Biochemist: The binder covers a mostly β-strand surface, edged by loops, on a bacterial DUF3168 domain-containing protein. It is a helical minibinder of 74 residues.

The target sequence: MVQTASGEIQAAIGNVLVPGGNLDATLTSLGITGIFDQRGVPENQPFDYITIGDTIETPNNTLGRRGYNNTVTIHIWSRQFGQKTVQAMIARLNQLFDQVHLNLATQAHVYTMYDQSMYLPQPDGLTLHAPVRYRFYTEE

The starting binder: SPPIDTPEQPPHALIDLGFDWSSAMMAGRPPAVPDALEREFRRVVRDHAKTPAQRFLGRQIEAYIEETKREYRN

Computed backbone of the complex, before any changes:
Amino acid sequence: MVQTASGEIQAAIGNVLVPGGNLDATLTSLGITGIFDQRGVPENQPFDYITIGDTIETPNNTLGRRGYNNTVTIHIWSRQFGQKTVQAMIARLNQLFDQVHLNLATQAHVYTMYDQSMYLPQPDGLTLHAPVRYRFYTEE
Amino acid sequence: SPPIDTPEQPPHALIDLGFDWSSAMMAGRPPAVPDALEREFRRVVRDHAKTPAQRFLGRQIEAYIEETKREYRN
């Protein structure tokens, strides 16, 4: 049966960031007020917050097994002065995802890798946007 | 209202192209690969970055590319 991993990966990211329905305590202490998909940010959401981007999935088959590569960008939106707090948020995301095992509903998680991040000051002069990209490898 | 950072297709494409370009550079791909990604980035800016915010993001990603080129050469 041909499947995709993207939905399971999105769900697993949510579960890691909001364990037991509560936002990760370290991210909260750093100032994260909420985590949303890109289309679900409430109007007037207080900064700082995280959005989870859509997945980009490609096949990565081996002999005898179907596999999938998924790339997901997690976006930090921050209005704290300077880059130090955002850097700590990225470090926490890496602790949560980089080379960490994920429990998926049906797929076998092979690994997750931190890819890259950027620091993008926004035109409003107040907001720092930090996209943080991860790669997820899974097999059926 | 949703923040200015609410994604539209061009802003996501610009960020992804910047990351894909950087990945190609870090992986040591033949120069045609990162060059093609940079050309596609410039095309997306030219053809699809319509608002001032989208154009500003384009300039930010371009600066990211140019700074990365300097770091890899030095």

Structural biologist: Its first helix lies against the target's Gln38, Gln116, Met118, Pro131 and Arg133, and its third meets the stretch from Met118 to Pro123. All structures and changes in binding here are computed, not measured.

Biochemist: What happens with S1H, D16L and Q60F?

Structural biologist: By the model, this candidate is far less likely to bind, and it has no reliable placement. The binder's Gln60 originally touches the target's Leu120 and hydrogen-bonds to the Pro121 backbone, a bond phenylalanine's side chain cannot make. That may matter, but the other substitutions could contribute.

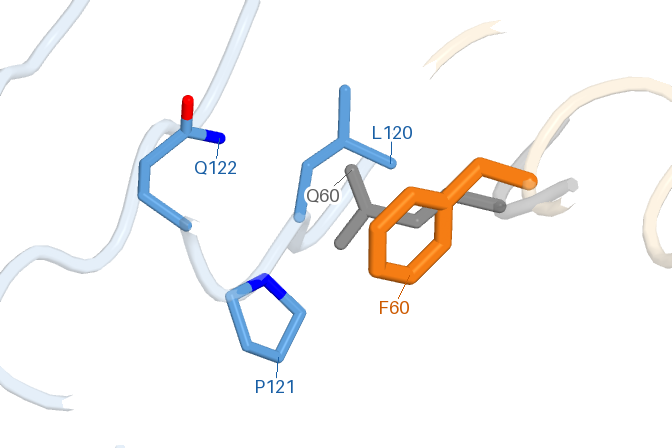
Q60F overlaid on the earlier pose near target Leu120, Pro121 and Gln122, with the old side chain gray, the new orange and target residues blue. In every panel, a dashed line is a polar contact in that particular model; the text follows the consensus of the predictions, so the two can differ.

Biochemist: And H12D, D16E and G18F?

Structural biologist: The model finds this more likely to bind, making it the best design so far. In helix 1, Asp16 only grazes the target, whereas the longer Glu16 rests against its Ile56, hydrogen-bonds to Thr73 and forms a salt bridge with Arg133. Phe18 reaches the target's Met118, which glycine does not. Asp12 keeps histidine's hydrogen bond to target Gln38, though near the like-charged Asp54. The pose also shifts, and the binder's Tyr64 gains a hydrogen bond to the target's Tyr119 backbone. No single substitution can take the credit.

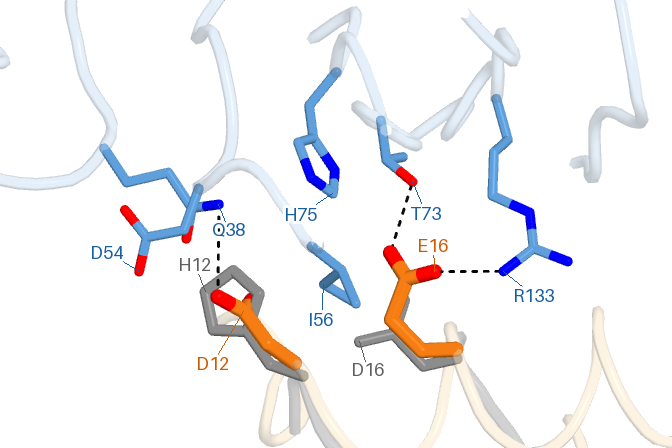
D16E and H12D beside target Gln38, Asp54, Ile56, Thr73 and Arg133.

Biochemist: How about I15D with Q60M?

Structural biologist: Predicted binding becomes far less likely, with no dependable pose. The binder's Ile15 sits against the target's Pro131, where burying a charge is probably costly. Methionine at 60 also gives up glutamine's hydrogen-bonding amide.

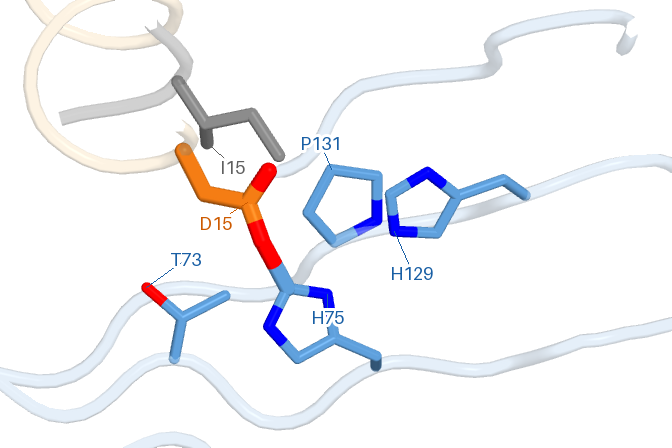
I15D near target His129 and Pro131.

Biochemist: F18Y alone?

Structural biologist: It is about as likely to bind, by the model, so Phe18 stays. Either ring lies against the target's Met118, and the hydroxyl seems to add nothing.

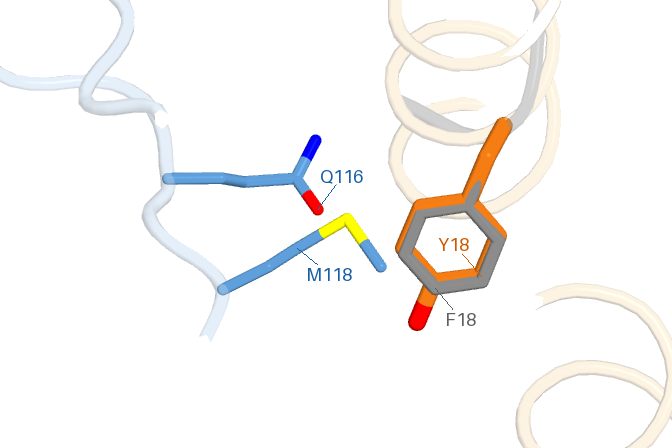
F18Y beside target Gln116 and Met118.

Biochemist: What of I4H, E8H and F19D?

Structural biologist: The model rates this far less likely to bind and cannot place it with confidence. The binder's Ile4 and Glu8 only brush the target, but Phe19 nestles among target Gln116, Ser117, Met118, Pro131 and Arg133. Trading that ring for a small charged group is the likeliest cause.

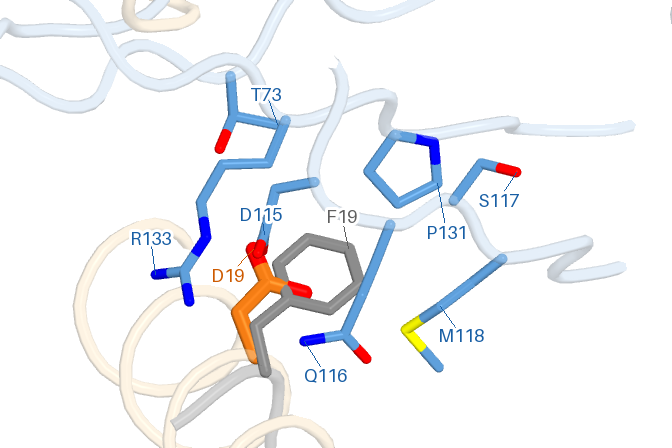
F19D overlaid on the earlier pose among target Gln116, Met118, Pro131 and Arg133.

Biochemist: E16L, F19I and F56I?

Structural biologist: Binding is far less likely in the prediction, and the pose is uncertain. Leucine cannot make Glu16's polar bonds to target Thr73 and Arg133. Isoleucine, though hydrophobic, may fit poorly where the binder's flat Phe19 and Phe56 rings lie, the latter against target Pro123.

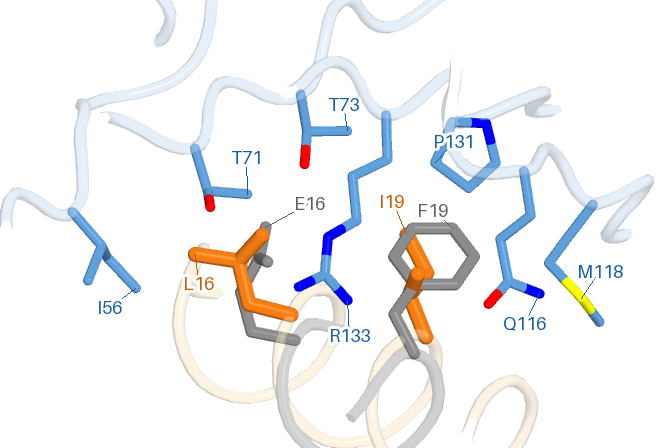
F19I and E16L near target Ile56, Thr73, Met118 and Arg133.

Biochemist: How do D5N, Q9D and F19R fare?

Structural biologist: This candidate is far less likely to bind, by the model, and finds no settled position. Arginine at 19 would bring positive charge beside the target's Arg133. The binder's Gln9, which hydrogen-bonds to target His75 and touches Trp77, changes too, so the cause is ambiguous.

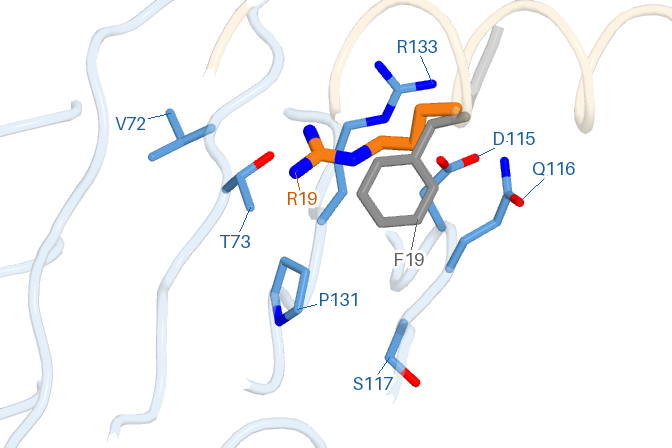
F19R overlaid on the earlier pose near target Gln116, Pro131 and Arg133.

Biochemist: And A53L, in helix 3?

Structural biologist: The model makes it less likely to bind. Leucine presses against the target's Pro123, which alanine merely skims, while the binder's Leu57 loses touch with target Gln122. The contacts don't clearly explain the decline.

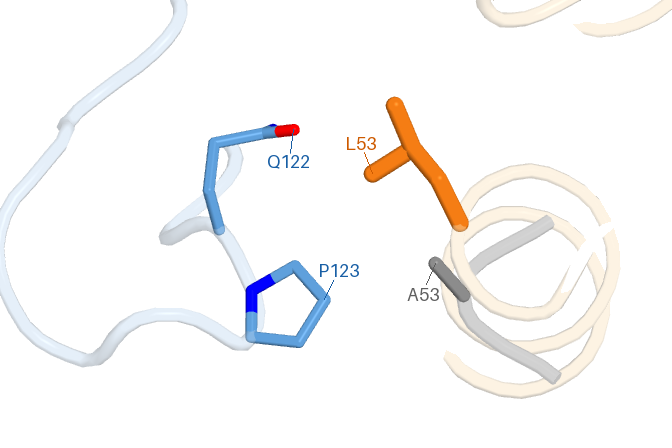
A53L beside target Gln122 and Pro123.

Biochemist: What about F18A, F19Y and Q60M?

Structural biologist: They leave the binder far less likely to bind in the model, without a trustworthy pose. Alanine removes a ring from the target's Met118, methionine removes Gln60's amide, and tyrosine adds a hydroxyl that may not fit at 19. These effects cannot be separated.

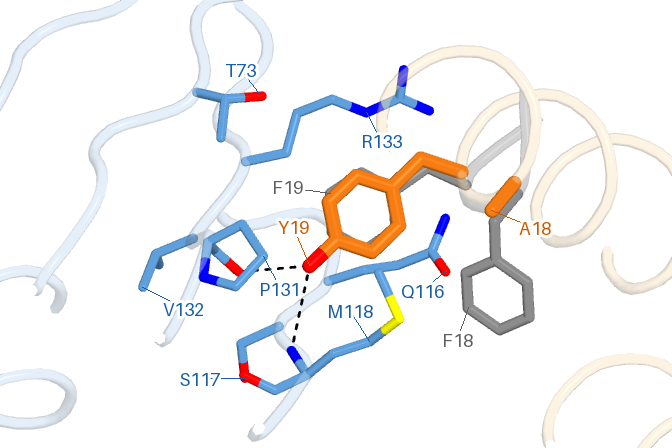
F19Y and F18A near target Gln116, Met118, Pro131 and Arg133.

Biochemist: Suppose F19Y comes with E16F and S23A?

Structural biologist: That too is predicted to be far less likely to bind, with its placement unresolved. The side chains that bond to target Thr73 and Arg133 from 16, and to Gln116 from 23, are gone, so tyrosine is not necessarily responsible.

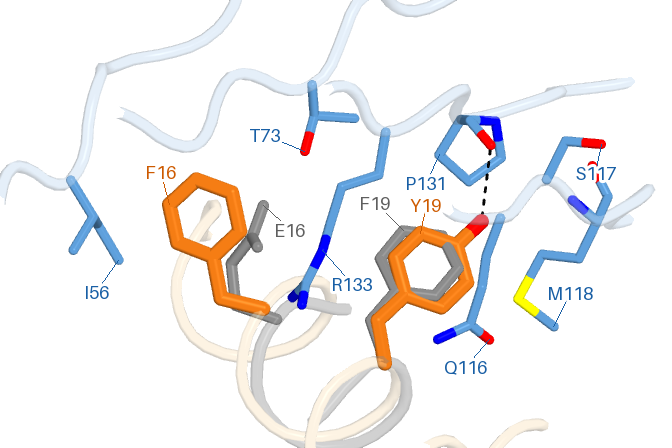
F19Y and E16F near target Ile56, Thr73 and Arg133.

Biochemist: D5Q, F19Q and Q60L?

Structural biologist: The model judges binding far less likely and offers no convincing pose. A polar amide replaces the ring against the target's Met118 and Pro131, while a hydrocarbon replaces the amide by its Pro121 backbone. Both are plausibly mismatches.

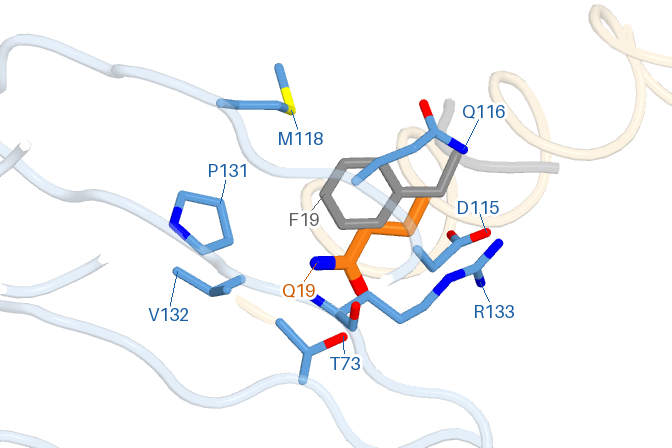
F19Q overlaid on the earlier pose near target Met118, Pro131 and Arg133.

Biochemist: What do P10L and P11M do?

Structural biologist: This candidate is far more likely to bind, by the model, and becomes the best design so far. Pro11 has no lasting contact, but Met11 lies against the target's Trp77 and His129, rings well suited to its flexible, sulfur-bearing side chain. Leu10 makes no consistent contact, though removing prolines may steady helix 1. The pose shifts, bringing the binder's Ile15 onto target Leu120 and its Gln9 off Trp77. Either substitution could contribute.

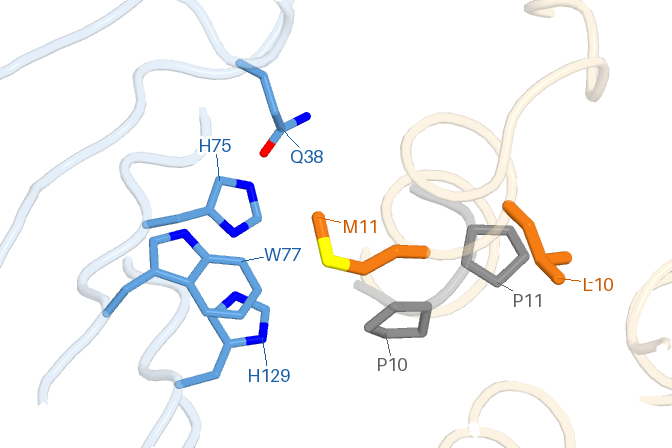
P11M and P10L near target His75, Trp77 and His129.

Biochemist: And L57K?

Structural biologist: By the model, it is far less likely to bind. Leu57 lightly touches the target's Leu120, whereas lysine hydrogen-bonds to its Gln122 and His129, and the binder's Ile15 trades Leu120 for Met118. Perhaps the new bonds cannot repay the cost of a charge beside this nonpolar patch.

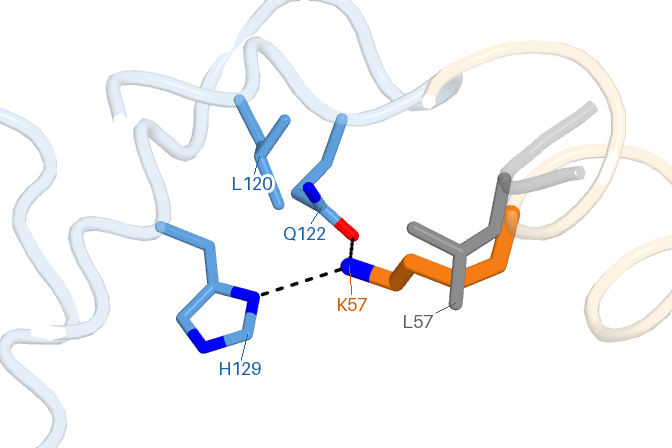
L57K among target Leu120, Gln122 and His129.

Biochemist: E8I by itself?

Structural biologist: Binding becomes more likely in the model, so this is now the best design so far. Glutamate hardly reaches the target's Gln38, while isoleucine settles against it, and the binder's Ile15 adds contact with target Met118. Closer nonpolar packing probably explains the gain.

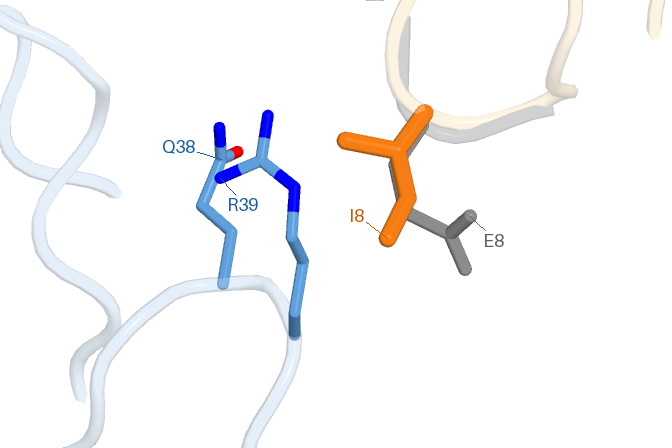
E8I beside target Gln38 and Arg39.

Biochemist: How about F56L and Y64M?

Structural biologist: The predicted likelihood of binding is about unchanged, and neither is kept. Leucine still meets the target's Pro123 and methionine its Met118. Tyrosine's hydrogen bond to the target's Tyr119 backbone disappears, so it seems dispensable here.

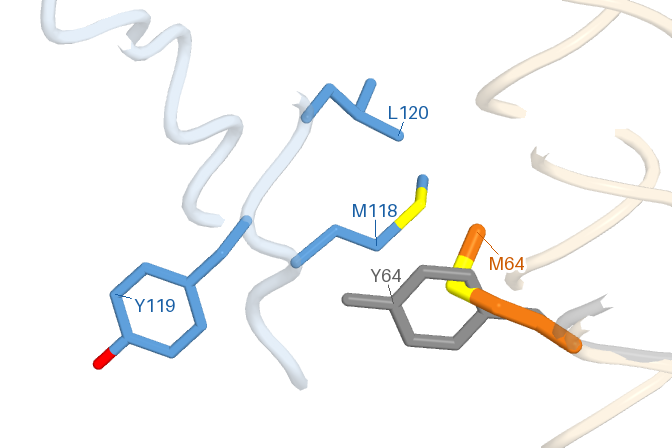
Y64M beside target Met118, Tyr119 and Leu120.

Biochemist: R42Y and H48Y, in helix 2?

Structural biologist: The model sees this as no more or less likely to bind, so it is not carried forward. Neither position engages the target, before or after.

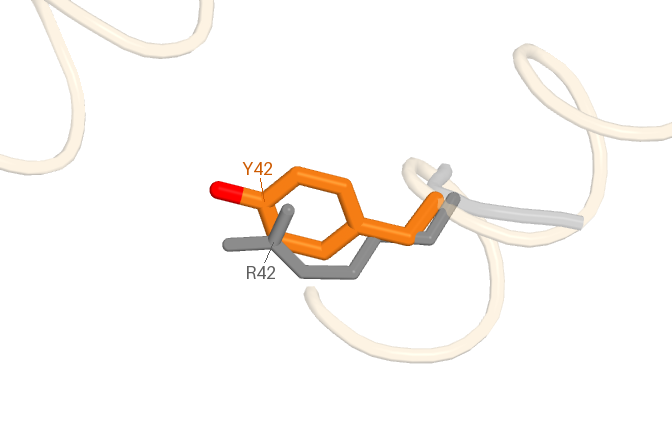
R42Y, with no target residue close enough to draw.

Biochemist: And W21F, R42Y and Q54E?

Structural biologist: Binding is about equally likely, by the model, and the best design so far stands. Old and new side chains alike lack sustained contact with the target.

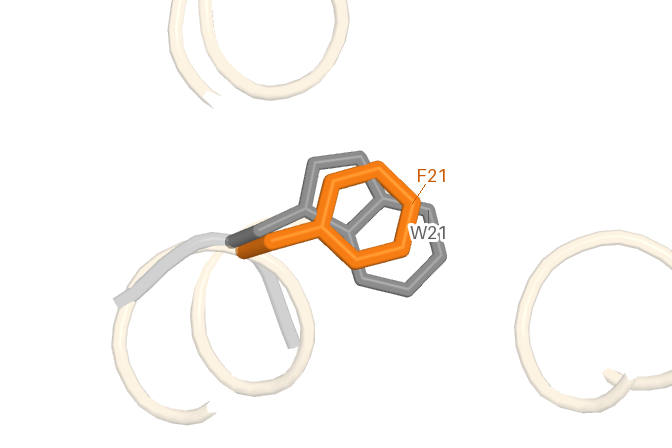
W21F, with no target residue near enough to show.

Biochemist: What about D12S, I15W and F19S?

Structural biologist: The candidate is far less likely to bind, according to the model, and cannot be positioned reliably. Tryptophan may crowd Ile15's place against target Met118, Leu120 and Pro131, serine cannot fill Phe19's space, and Asp12's bond to target Gln38 may be lost too.

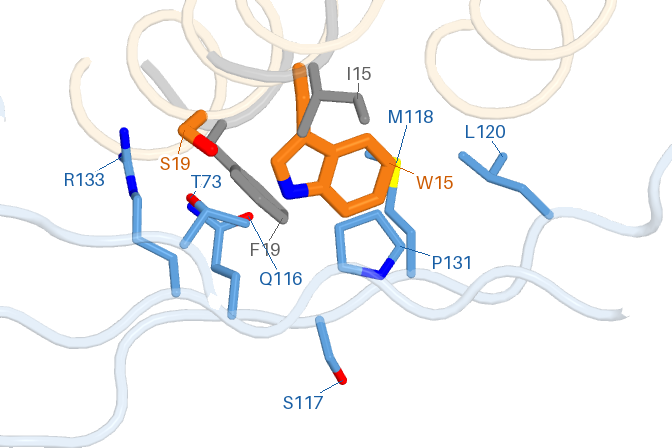
I15W and F19S overlaid on the earlier pose near target Met118, Leu120 and Pro131.

Biochemist: Which design is best overall?

Structural biologist: The one carrying E8I, P10L, P11M, H12D, D16E and G18F. The model places it confidently and finds it far more likely to bind than the start.

Its sequence: SPPIDTPIQLMDALIELFFDWSSAMMAGRPPAVPDALEREFRRVVRDHAKTPAQRFLGRQIEAYIEETKREYRN

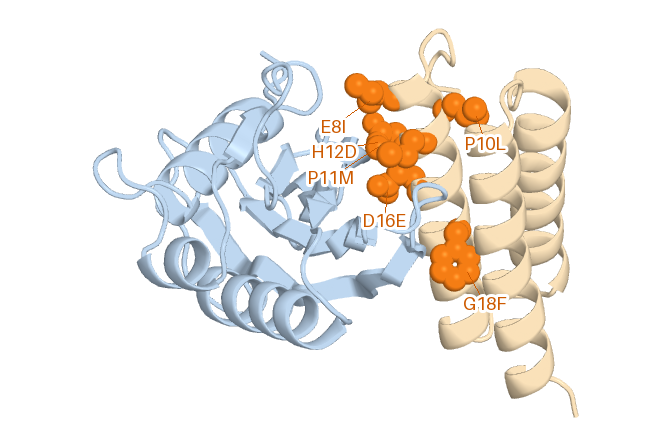
The final complex, with the target pale blue, the binder pale orange and side chains that differ from the start as orange spheres.

Biochemist: So what does this target want from a binder?

Structural biologist: The predictions favor a nonpolar face on helix 1: Ile8 against the target's Gln38, Met11 against Trp77 and His129, and Ile15 and Phe19 over Met118 and Pro131, with either phenylalanine or tyrosine at 18. Polar partners border it. The binder's Glu16 and Asp20 pair with target Arg133, Asp12 bonds to Gln38, and Ser22 and Ser23 bond to Gln116. In helix 3, Gln60 reaches the target's Pro121 backbone, while 56 and 64 accept the other hydrophobic residues tried with them swapped together.

The predictions argue against lysine at 57 and leucine at 53, even though both add contacts. They also favor leaving Ile15, Glu16, Phe19 and Gln60 in place, although every loss involving those residues comes with other substitutions.